# Antibody recognition of a mixed basic and nonpolar surface on AlgF

## The site and the starting design

The target was the alginate biosynthesis protein AlgF from a gammaproteobacterium, and the binder was an antibody Fv. The site posed a mixed chemical problem: nonpolar patches and prolines lay among several lysines and arginines, with a single acidic residue in one loop. A binder therefore had to bury greasy surface without stranding charge. No binding was measured for anything described here; every structure and every outcome was computed.

Target sequence: MWKTVIEQLLKLSLLVSVCIGVQINAASAGSNDTRISLRHPALSALGFAQLNVTLNPALAPGETLEVYSNGQLAAGVKTAGFGIKRAAFHIWLVDDGAVEVRILDASGNTVATKASKIPSDAPRGKSLPPLKQTADRPSVSLLRARKNKVMFRLQHGLAPGRTGYVDLKGDSGSLTLKAKPYLYKKANITFYLDRDPGNLKLASTRSE

Starting design: VH: EVQLVESGGVLVKPGGSLKLSCAASGFTFSEYFMSWVRQTPEKRLEWVATISRRGTLLYYTDDVKGRFTVSRDNARNNLFLQMSHLRSEDTGIYYCSRFDERSGIDFWGRGTTLTVSS VL: DIQMTQSPTSLSVSVGETVTITCRISENVFVGVAWYQQKEGKSPQLLVYAEDYLADGVPSRFSGSGSGTQYSLKINSLQSEDFGNYYCQHVYNFPLTFGGGTKVEIK

This is the structural model for those sequences.
Amino acid sequence: MWKTVIEQLLKLSLLVSVCIGVQINAASAGSNDTRISLRHPALSALGFAQLNVTLNPALAPGETLEVYSNGQLAAGVKTAGFGIKRAAFHIWLVDDGAVEVRILDASGNTVATKASKIPSDAPRGKSLPPLKQTADRPSVSLLRARKNKVMFRLQHGLAPGRTGYVDLKGDSGSLTLKAKPYLYKKANITFYLDRDPGNLKLASTRSE
Amino acid sequence: EVQLVESGGVLVKPGGSLKLSCAASGFTFSEYFMSWVRQTPEKRLEWVATISRRGTLLYYTDDVKGRFTVSRDNARNNLFLQMSHLRSEDTGIYYCSRFDERSGIDFWGRGTTLTVSS
Amino acid sequence: DIQMTQSPTSLSVSVGETVTITCRISENVFVGVAWYQQKEGKSPQLLVYAEDYLADGVPSRFSGSGSGTQYSLKINSLQSEDFGNYYCQHVYNFPLTFGGGTKVEIK
């Protein structure tokens, strides 16, 4: 009696896992390396890298894409009204630290992670470079926000422990970038979207 | 304290080969990228090559690719530049230099003079 | 490749004058510009890195500035030991190209 019930539950669990139930729990338990593709980055002699991230499936609205360097968050991005298929970041390389990309679900659980293939012998410093800080709040020039692409130039002077935010808003969606000191201070940041972002404009910048 | 001493610069005929050496002291050699920079008779500075800490990344200016090879011996604190198919425009003072990823070339050697002439 | 155009090629100046040397760059190198001084008969020495940080032991009469594609080295109240050649270099991406140099000589 109970052996047959267990077999039926195993068959149902397999079907439910494929279709519905276990996917919720299984997605949170393991990293999904196939969702995140990282190309070999362009390396600066100054010890930063342009990291190119491809996501399949795309980052969904409510999910967060995070980039880490040396175990420290460099950038985070979240959207509403559209998804992200590709992203490009410039990040400082420090010490022997790894570069890693994570996707978090709406509850903040890591559902995918991927380490970068940056050569260990690449240019990098022992610590973040000293920065002249005139203002820590990000300054942004929006270069493009149409035809499935958002590109802006970011400048920041964030000291260790500080966080900057860039909010873009429009009629059909929004994008929020979280910036940390490990994000390169003067960089073009590019997102390729799964649909036209509409009339996105810079809504605010702030720091805390 | 930091010292970089080049050697091996001589007169060589065009098409010839030569190996330059640089002895480093006063710092942990294996923790730095190292570069070769040359100065022409007209006093222009030309970056030639850079080698990573462990020697796994090698960078060259275009006009020396295929002719020059940079290498290092971290056990003996030596940097090398193997040159072949030398041309008259390779004439100059060759500086061994220490490269820092945050600032650039923070120390220069004494230089060794290469003359490529018939 | 990033092109570096340094001007002027030479300066003839007196002690106490203020000198400005300019380096124009074909691409935005952000803060990847260094400046070097070479005194007669000696090797180059780092003066300024990351556009406006002074190297250790460099007198405060030297200053760097600039942004985007234009960078400058300024010598306030030039001293007799400041005569020589000055070079800019980008250290952003390989290849690491130098400017053509500026000779600063006594008037």

Binder residues carry the prefix H: or L: and are numbered sequentially along each chain, not by an antibody scheme; residues without a prefix belong to the target. The starting design was the first reference. Its heavy chain surrounded the loop from S120 to P129, with H:F33 on A122 and P123 and CDR-H2 around D121. Its light chain covered A45, L46 and F48 through CDR-L3, and reached K132 and Y184 through CDR-L2 and CDR-L1.

## CDR-H2 and CDR-H3 at the D121–R124 loop

The first mutant carried H:R53->I in CDR-H2. It ranked far worse, and the reference stayed in place. In the reference, the H:R53 side chain hydrogen-bonded to the backbone of R124, while its own backbone bonded to D121. The mutant could not be placed reliably on the target, so no new contacts could be read. A likely reason is that isoleucine, being purely nonpolar, could not replace the side-chain hydrogen bond.

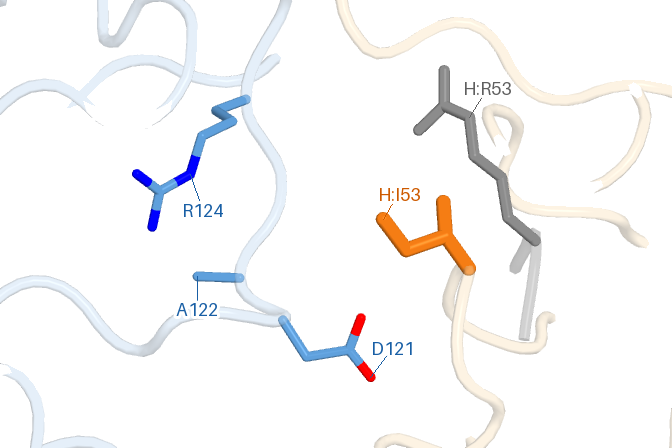
H:R53->I near D121, A122 and R124, with the old side chain in gray, the new one in orange and target residues in blue. In every panel, a dashed line is a polar contact in that particular model; the discussion ignores those that don't recur across predictions.

The next mutant combined H:R54->K in CDR-H2 with H:E101->F in CDR-H3. It was predicted to bind much more weakly, and the reference was kept. H:R54 had contacted S120 and D121, and H:E101 had packed on P123 and R124 while its side chain bonded to the backbone of R124. No trustworthy placement emerged for the pair. Lysine kept the positive charge at 54, whereas phenylalanine removed the negative charge at 101, but the two effects were not separated.

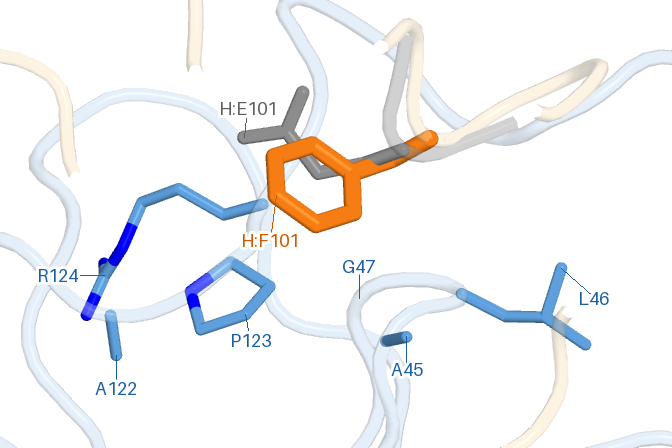
H:E101->F laid onto the earlier design's pose, near A45, L46, G47, A122, P123 and R124.

## CDR-L3 at A45 and the heavy-chain loops at A122

L:L96->F, in CDR-L3, gave a poorer predicted binder, so the reference did not change. L:L96 had only grazed A45, and the larger phenylalanine packed against it. Elsewhere, L:F30 lost its packing on Y184 and L:Y53 lost its side-chain hydrogen bond to the backbone of P130. The local gain did not translate into a better rank, and the contacts gave no firm explanation.

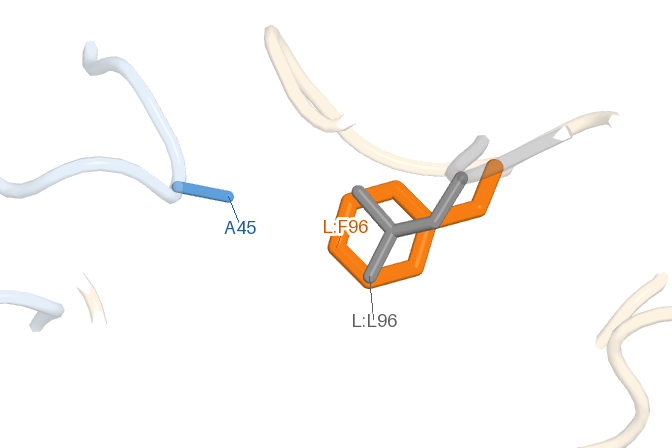
L:L96->F beside A45.

A triple mutant then joined H:F33->L in CDR-H1, H:T56->R in CDR-H2 and H:F99->G in CDR-H3. It ranked far worse and was not carried forward. In the reference, H:F33 packed on A122 and P123, H:T56 both packed on and hydrogen-bonded to D121, and H:F99 packed on A45. The model settled on no dependable arrangement for the mutant. Losing two aromatic rings probably reduced nonpolar contact, although the share due to each mutation remained unknown.

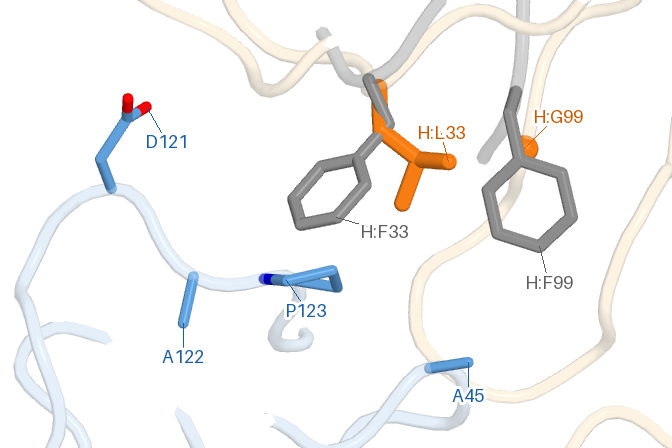
H:F33->L and H:F99->G near A45, D121, A122 and P123.

Another triple mutant paired H:E31->Q and H:F33->N, both in CDR-H1, with H:R102->H in CDR-H3. This was a much poorer predicted binder, and the reference stood. The whole pose shifted. H:E31 had come close to K126, but H:Q31 held no stable contact. H:N33 kept P123 and lost A122; H:H102 kept P129 but lost the side-chain bond to the backbone of S127. H:R53 and H:E101 also lost their bonds to the backbone of R124, and H:E101 no longer packed on P123. New light-chain contacts with S44, A45 and H90 did not compensate. Small, polar asparagine was plausibly a weak substitute for an aromatic ring on A122 and P123, but the three mutations could not be told apart.

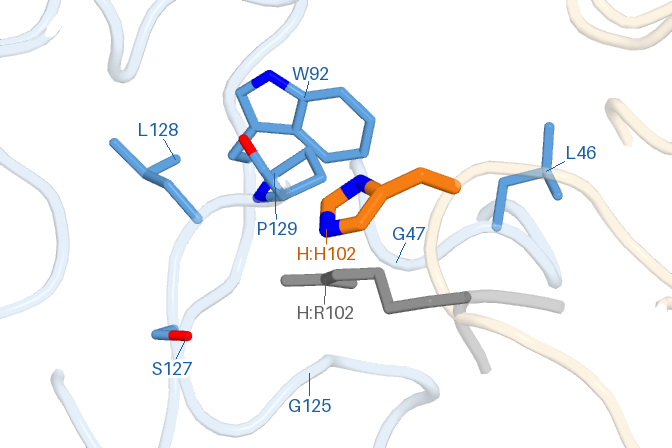
H:R102->H near L46, G47, W92, G125, S127, L128 and P129.

## Position H:102 at W92 and P129

H:R102->Y was next tested alone. The mutant ranked worse, leaving the reference unchanged. H:R102 had packed on P129 and bonded through its side chain to the backbone of S127. Tyrosine packed on W92, P129 and P130 and bonded instead to the backbone of P130. L:V31 gained packing on Y184, but H:E101 lost its bond to the backbone of R124, L:F30 left Y184, and L:Y53 lost its bond to the backbone of P130. The added aromatic contact may simply have cost too much elsewhere.

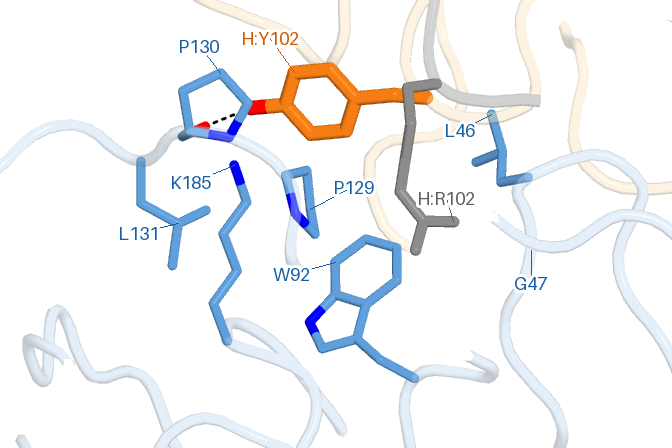
H:R102->Y near L46, G47, W92, P129, P130, L131 and K185.

The same tyrosine returned in a mutant with H:R54->K, H:R102->Y and L:G32->S, the last in CDR-L1. This mutant ranked better and became the reference, so all three mutations were carried forward. H:K54 kept its backbone bond to D121 and its packing there, but lost S120. H:Y102 packed on W92, G125 and P129, and its side chain bonded to the backbone of S127, as arginine's had. L:S32 made only marginal contact with L46, F48 and Y184. H:F99 gained packing on L46, H:E101 gained a backbone-to-backbone bond with G47, and L:V31 packed on Y184. The three losses seen with tyrosine alone recurred. Since tyrosine alone had ranked worse, the improvement belonged to the combination, and neither partner was isolated.

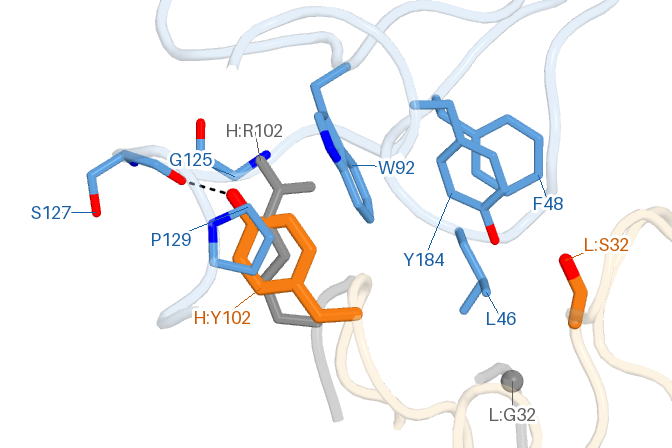
H:R102->Y and L:G32->S near L46, F48, W92, G125, S127, P129 and Y184.

## The tip of CDR-H3 near L46

H:G104->R was predicted to bind much more weakly than the new reference, which was retained. H:G104 had sat near L46 with little contact. With arginine there, the complex could no longer be placed with confidence. A long, charged side chain was probably a poor match for nonpolar L46.

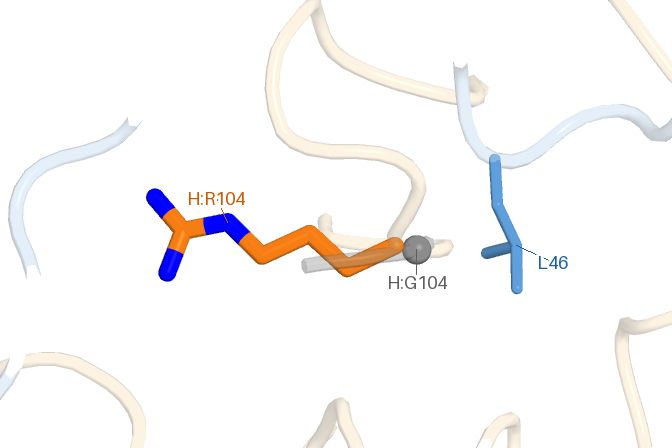
H:G104->R near L46.

A double mutant carried H:S103->P in CDR-H3 and L:F94->E in CDR-L3. It ranked far worse, so neither mutation was kept. H:S103 had touched L46 only lightly, whereas L:F94 had packed on A45. The mutant's pose was too uncertain to interpret. Glutamate's charge would be expected to suit A45 less well than phenylalanine, but the part played by proline was not resolved.

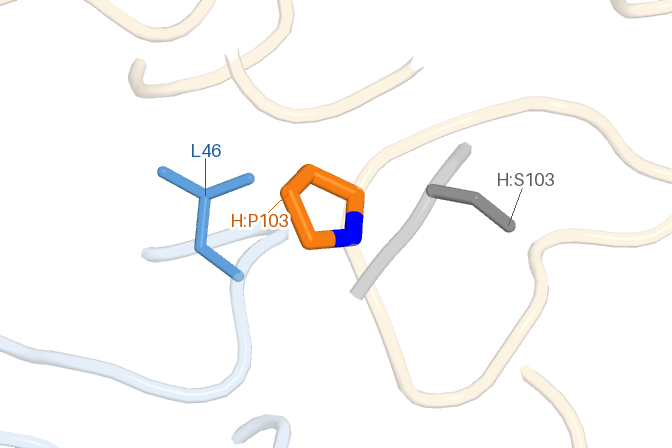
H:S103->P near L46.

H:Y102->D then changed the tyrosine brought in earlier. The result was a much poorer predicted binder, and H:Y102 remained in the reference. Aspartate lost the packing on W92, G125 and P129 and the bond to the backbone of S127, keeping only a faint contact with L46. The likely reason is that a small, charged side chain could not replace an aromatic one on this surface.

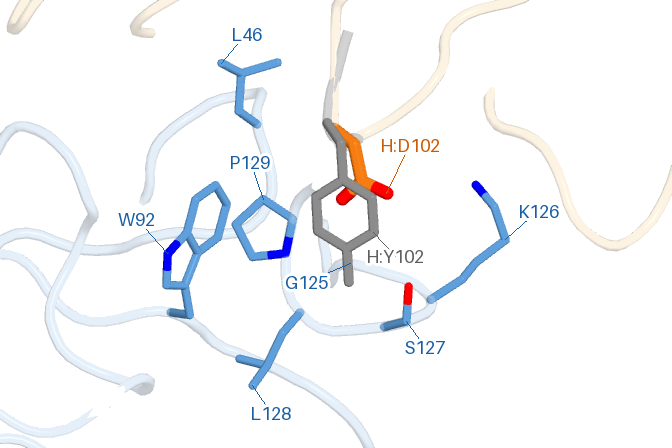
H:Y102->D near L46, W92, G125, K126, S127, L128 and P129.

H:S103->A ranked about level with the reference, which was kept. Serine and alanine both made only slight contact with L46. The serine hydroxyl therefore appeared to contribute little.

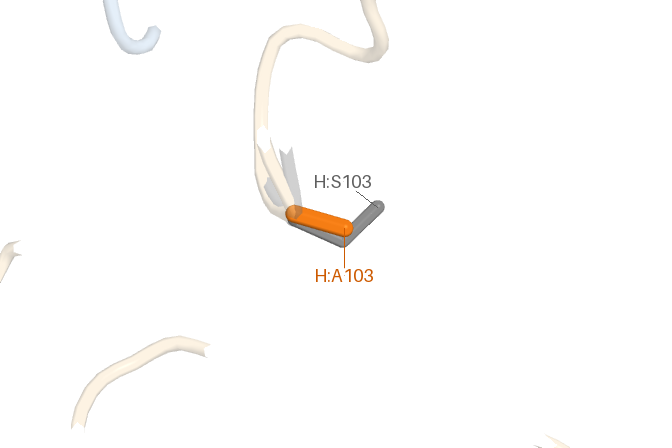
H:S103->A, with no target residue close enough to be drawn.

## The light-chain surface at F48 and K186

L:Y92->F, in CDR-L3, ranked better and was carried forward as the new reference. Both side chains packed on S44 and F48, and both residues kept the backbone-to-backbone bond with A45, although the backbone bond to S44 was lost. Around them, L:F30 gained packing on F48 and Y184 but lost its backbone bond to Y184; L:A50 gained a backbone bond to K186; and L:V31 left Y184 and K186. Removing one polar hydroxyl probably suited the nonpolar surface of F48.

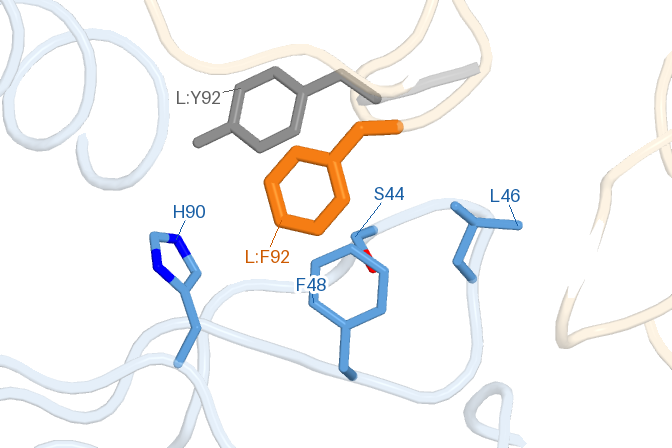
L:Y92->F, with the old binder laid onto the new pose, near S44, L46, F48 and H90.

A triple mutant combined H:Y59->W in CDR-H2, L:D52->E in CDR-L2 and L:L96->D in CDR-L3. It was predicted to bind far more weakly, and the reference held. H:Y59 had only skimmed L43, L:D52 had formed a salt bridge with K186, and L:L96 had packed on A45. No reliable pose was obtained. Glutamate preserved the charge at 52, while aspartate at 96 placed a charge against A45; the latter was a plausible problem, but not an isolated one.

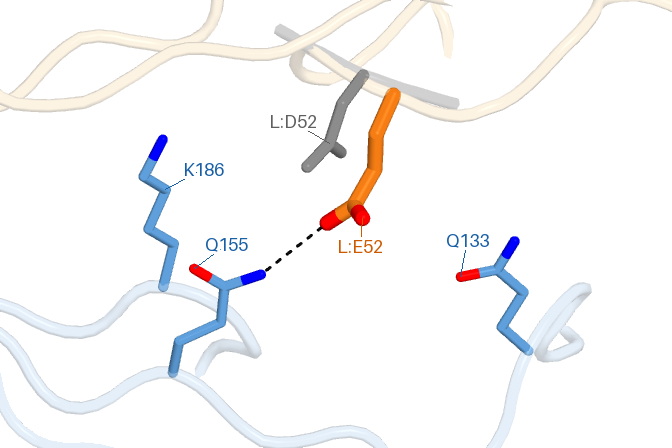
L:D52->E near Q133, Q155 and K186.

## CDR-H2 at P123 and CDR-L1 at Y184

The pair H:R53->Y, in CDR-H2, and H:F99->M, in CDR-H3, gave a better predicted binder. Both mutations entered the reference. H:Y53 kept the backbone bond to D121 and the side-chain bond to the backbone of R124, and added packing on D121 and P123. H:M99 largely gave up the packing on A45 and L46. Tyrosine probably helped by joining an aromatic surface to a polar group, but the pair was never split.

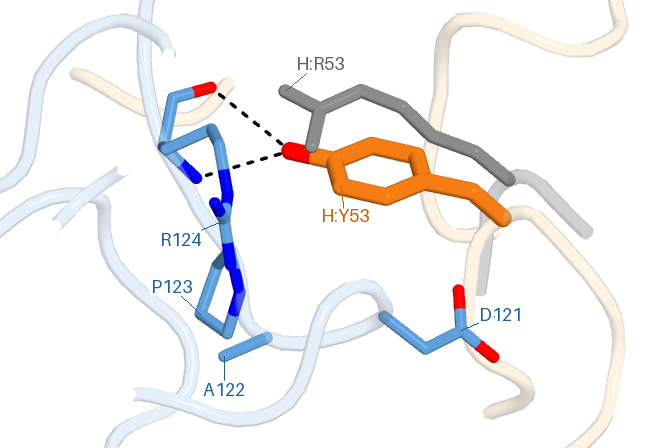
H:R53->Y near D121, A122, P123 and R124.

L:F30->V in CDR-L1 and L:A50->E in CDR-L2 were then combined. The mutant ranked far worse and was set aside. L:V30 kept F48, H90 and N188 but lost Y184. L:E50 packed on and bonded to Y184, formed a salt bridge with K185 and kept its backbone bond to K186. L:Y53 moved its packing from K186 to K185 and bonded there. These contacts did not explain so large a drop.

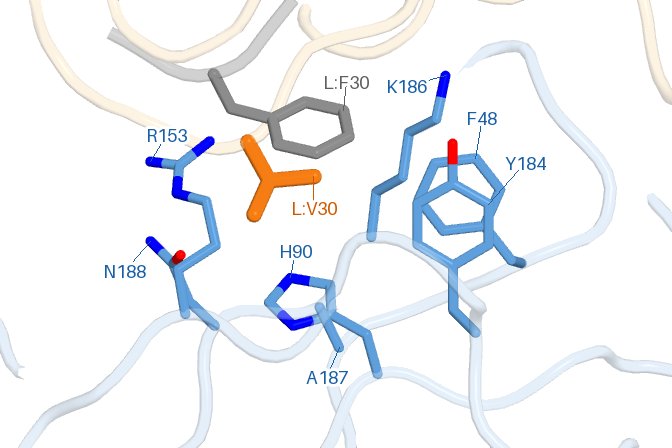
L:F30->V near F48, H90, R153, Y184, K186, A187 and N188.

## The assembled interface

The best design overall was the reference established by H:R53->Y+H:F99->M. It also carried H:R54->K, H:R102->Y, L:G32->S and L:Y92->F, and it ranked far better than the starting design.

Final design: VH: EVQLVESGGVLVKPGGSLKLSCAASGFTFSEYFMSWVRQTPEKRLEWVATISYKGTLLYYTDDVKGRFTVSRDNARNNLFLQMSHLRSEDTGIYYCSRMDEYSGIDFWGRGTTLTVSS VL: DIQMTQSPTSLSVSVGETVTITCRISENVFVSVAWYQQKEGKSPQLLVYAEDYLADGVPSRFSGSGSGTQYSLKINSLQSEDFGNYYCQHVFNFPLTFGGGTKVEIK

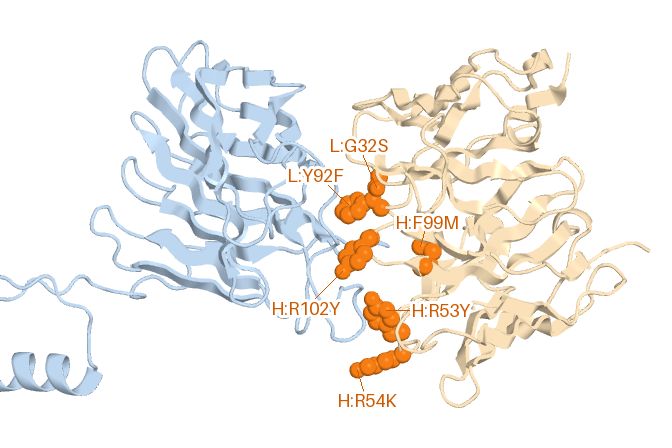
The whole final complex, with the target in pale blue, the binder in pale orange and side chains that differ from the start as orange spheres.

## What this target wants from a binder

Around D121 and P123, the predictions favored a close-fitting CDR-H2: H:S52, H:K54, H:G55 and H:T56 gathered on D121, while position 53 suited a side chain able to hydrogen-bond to the backbone of R124. Tyrosine did this and also packed on P123; isoleucine fared badly. An aromatic residue at H:33 looked suited to A122 and P123, though its replacements were tested only in combinations.

At H:102, the predictions favored tyrosine over aspartate against W92 and P129, but tyrosine's advantage over arginine appeared only alongside other mutations. Arginine at H:104 was best avoided, while H:103 accepted serine or alanine equally.

On the light chain, phenylalanine at 92 was favored on F48. Nonpolar residues at 94 and 96 suited A45, although phenylalanine at 96 ranked below leucine, and acids there failed only in combinations. Acidic residues were better placed opposite the target's bases, as in the modelled salt bridges of H:E31 with K126, L:E51 with R153 and L:D52 with K186. The failure that included L:E50 warned that an extra salt bridge did not guarantee a better predicted binder.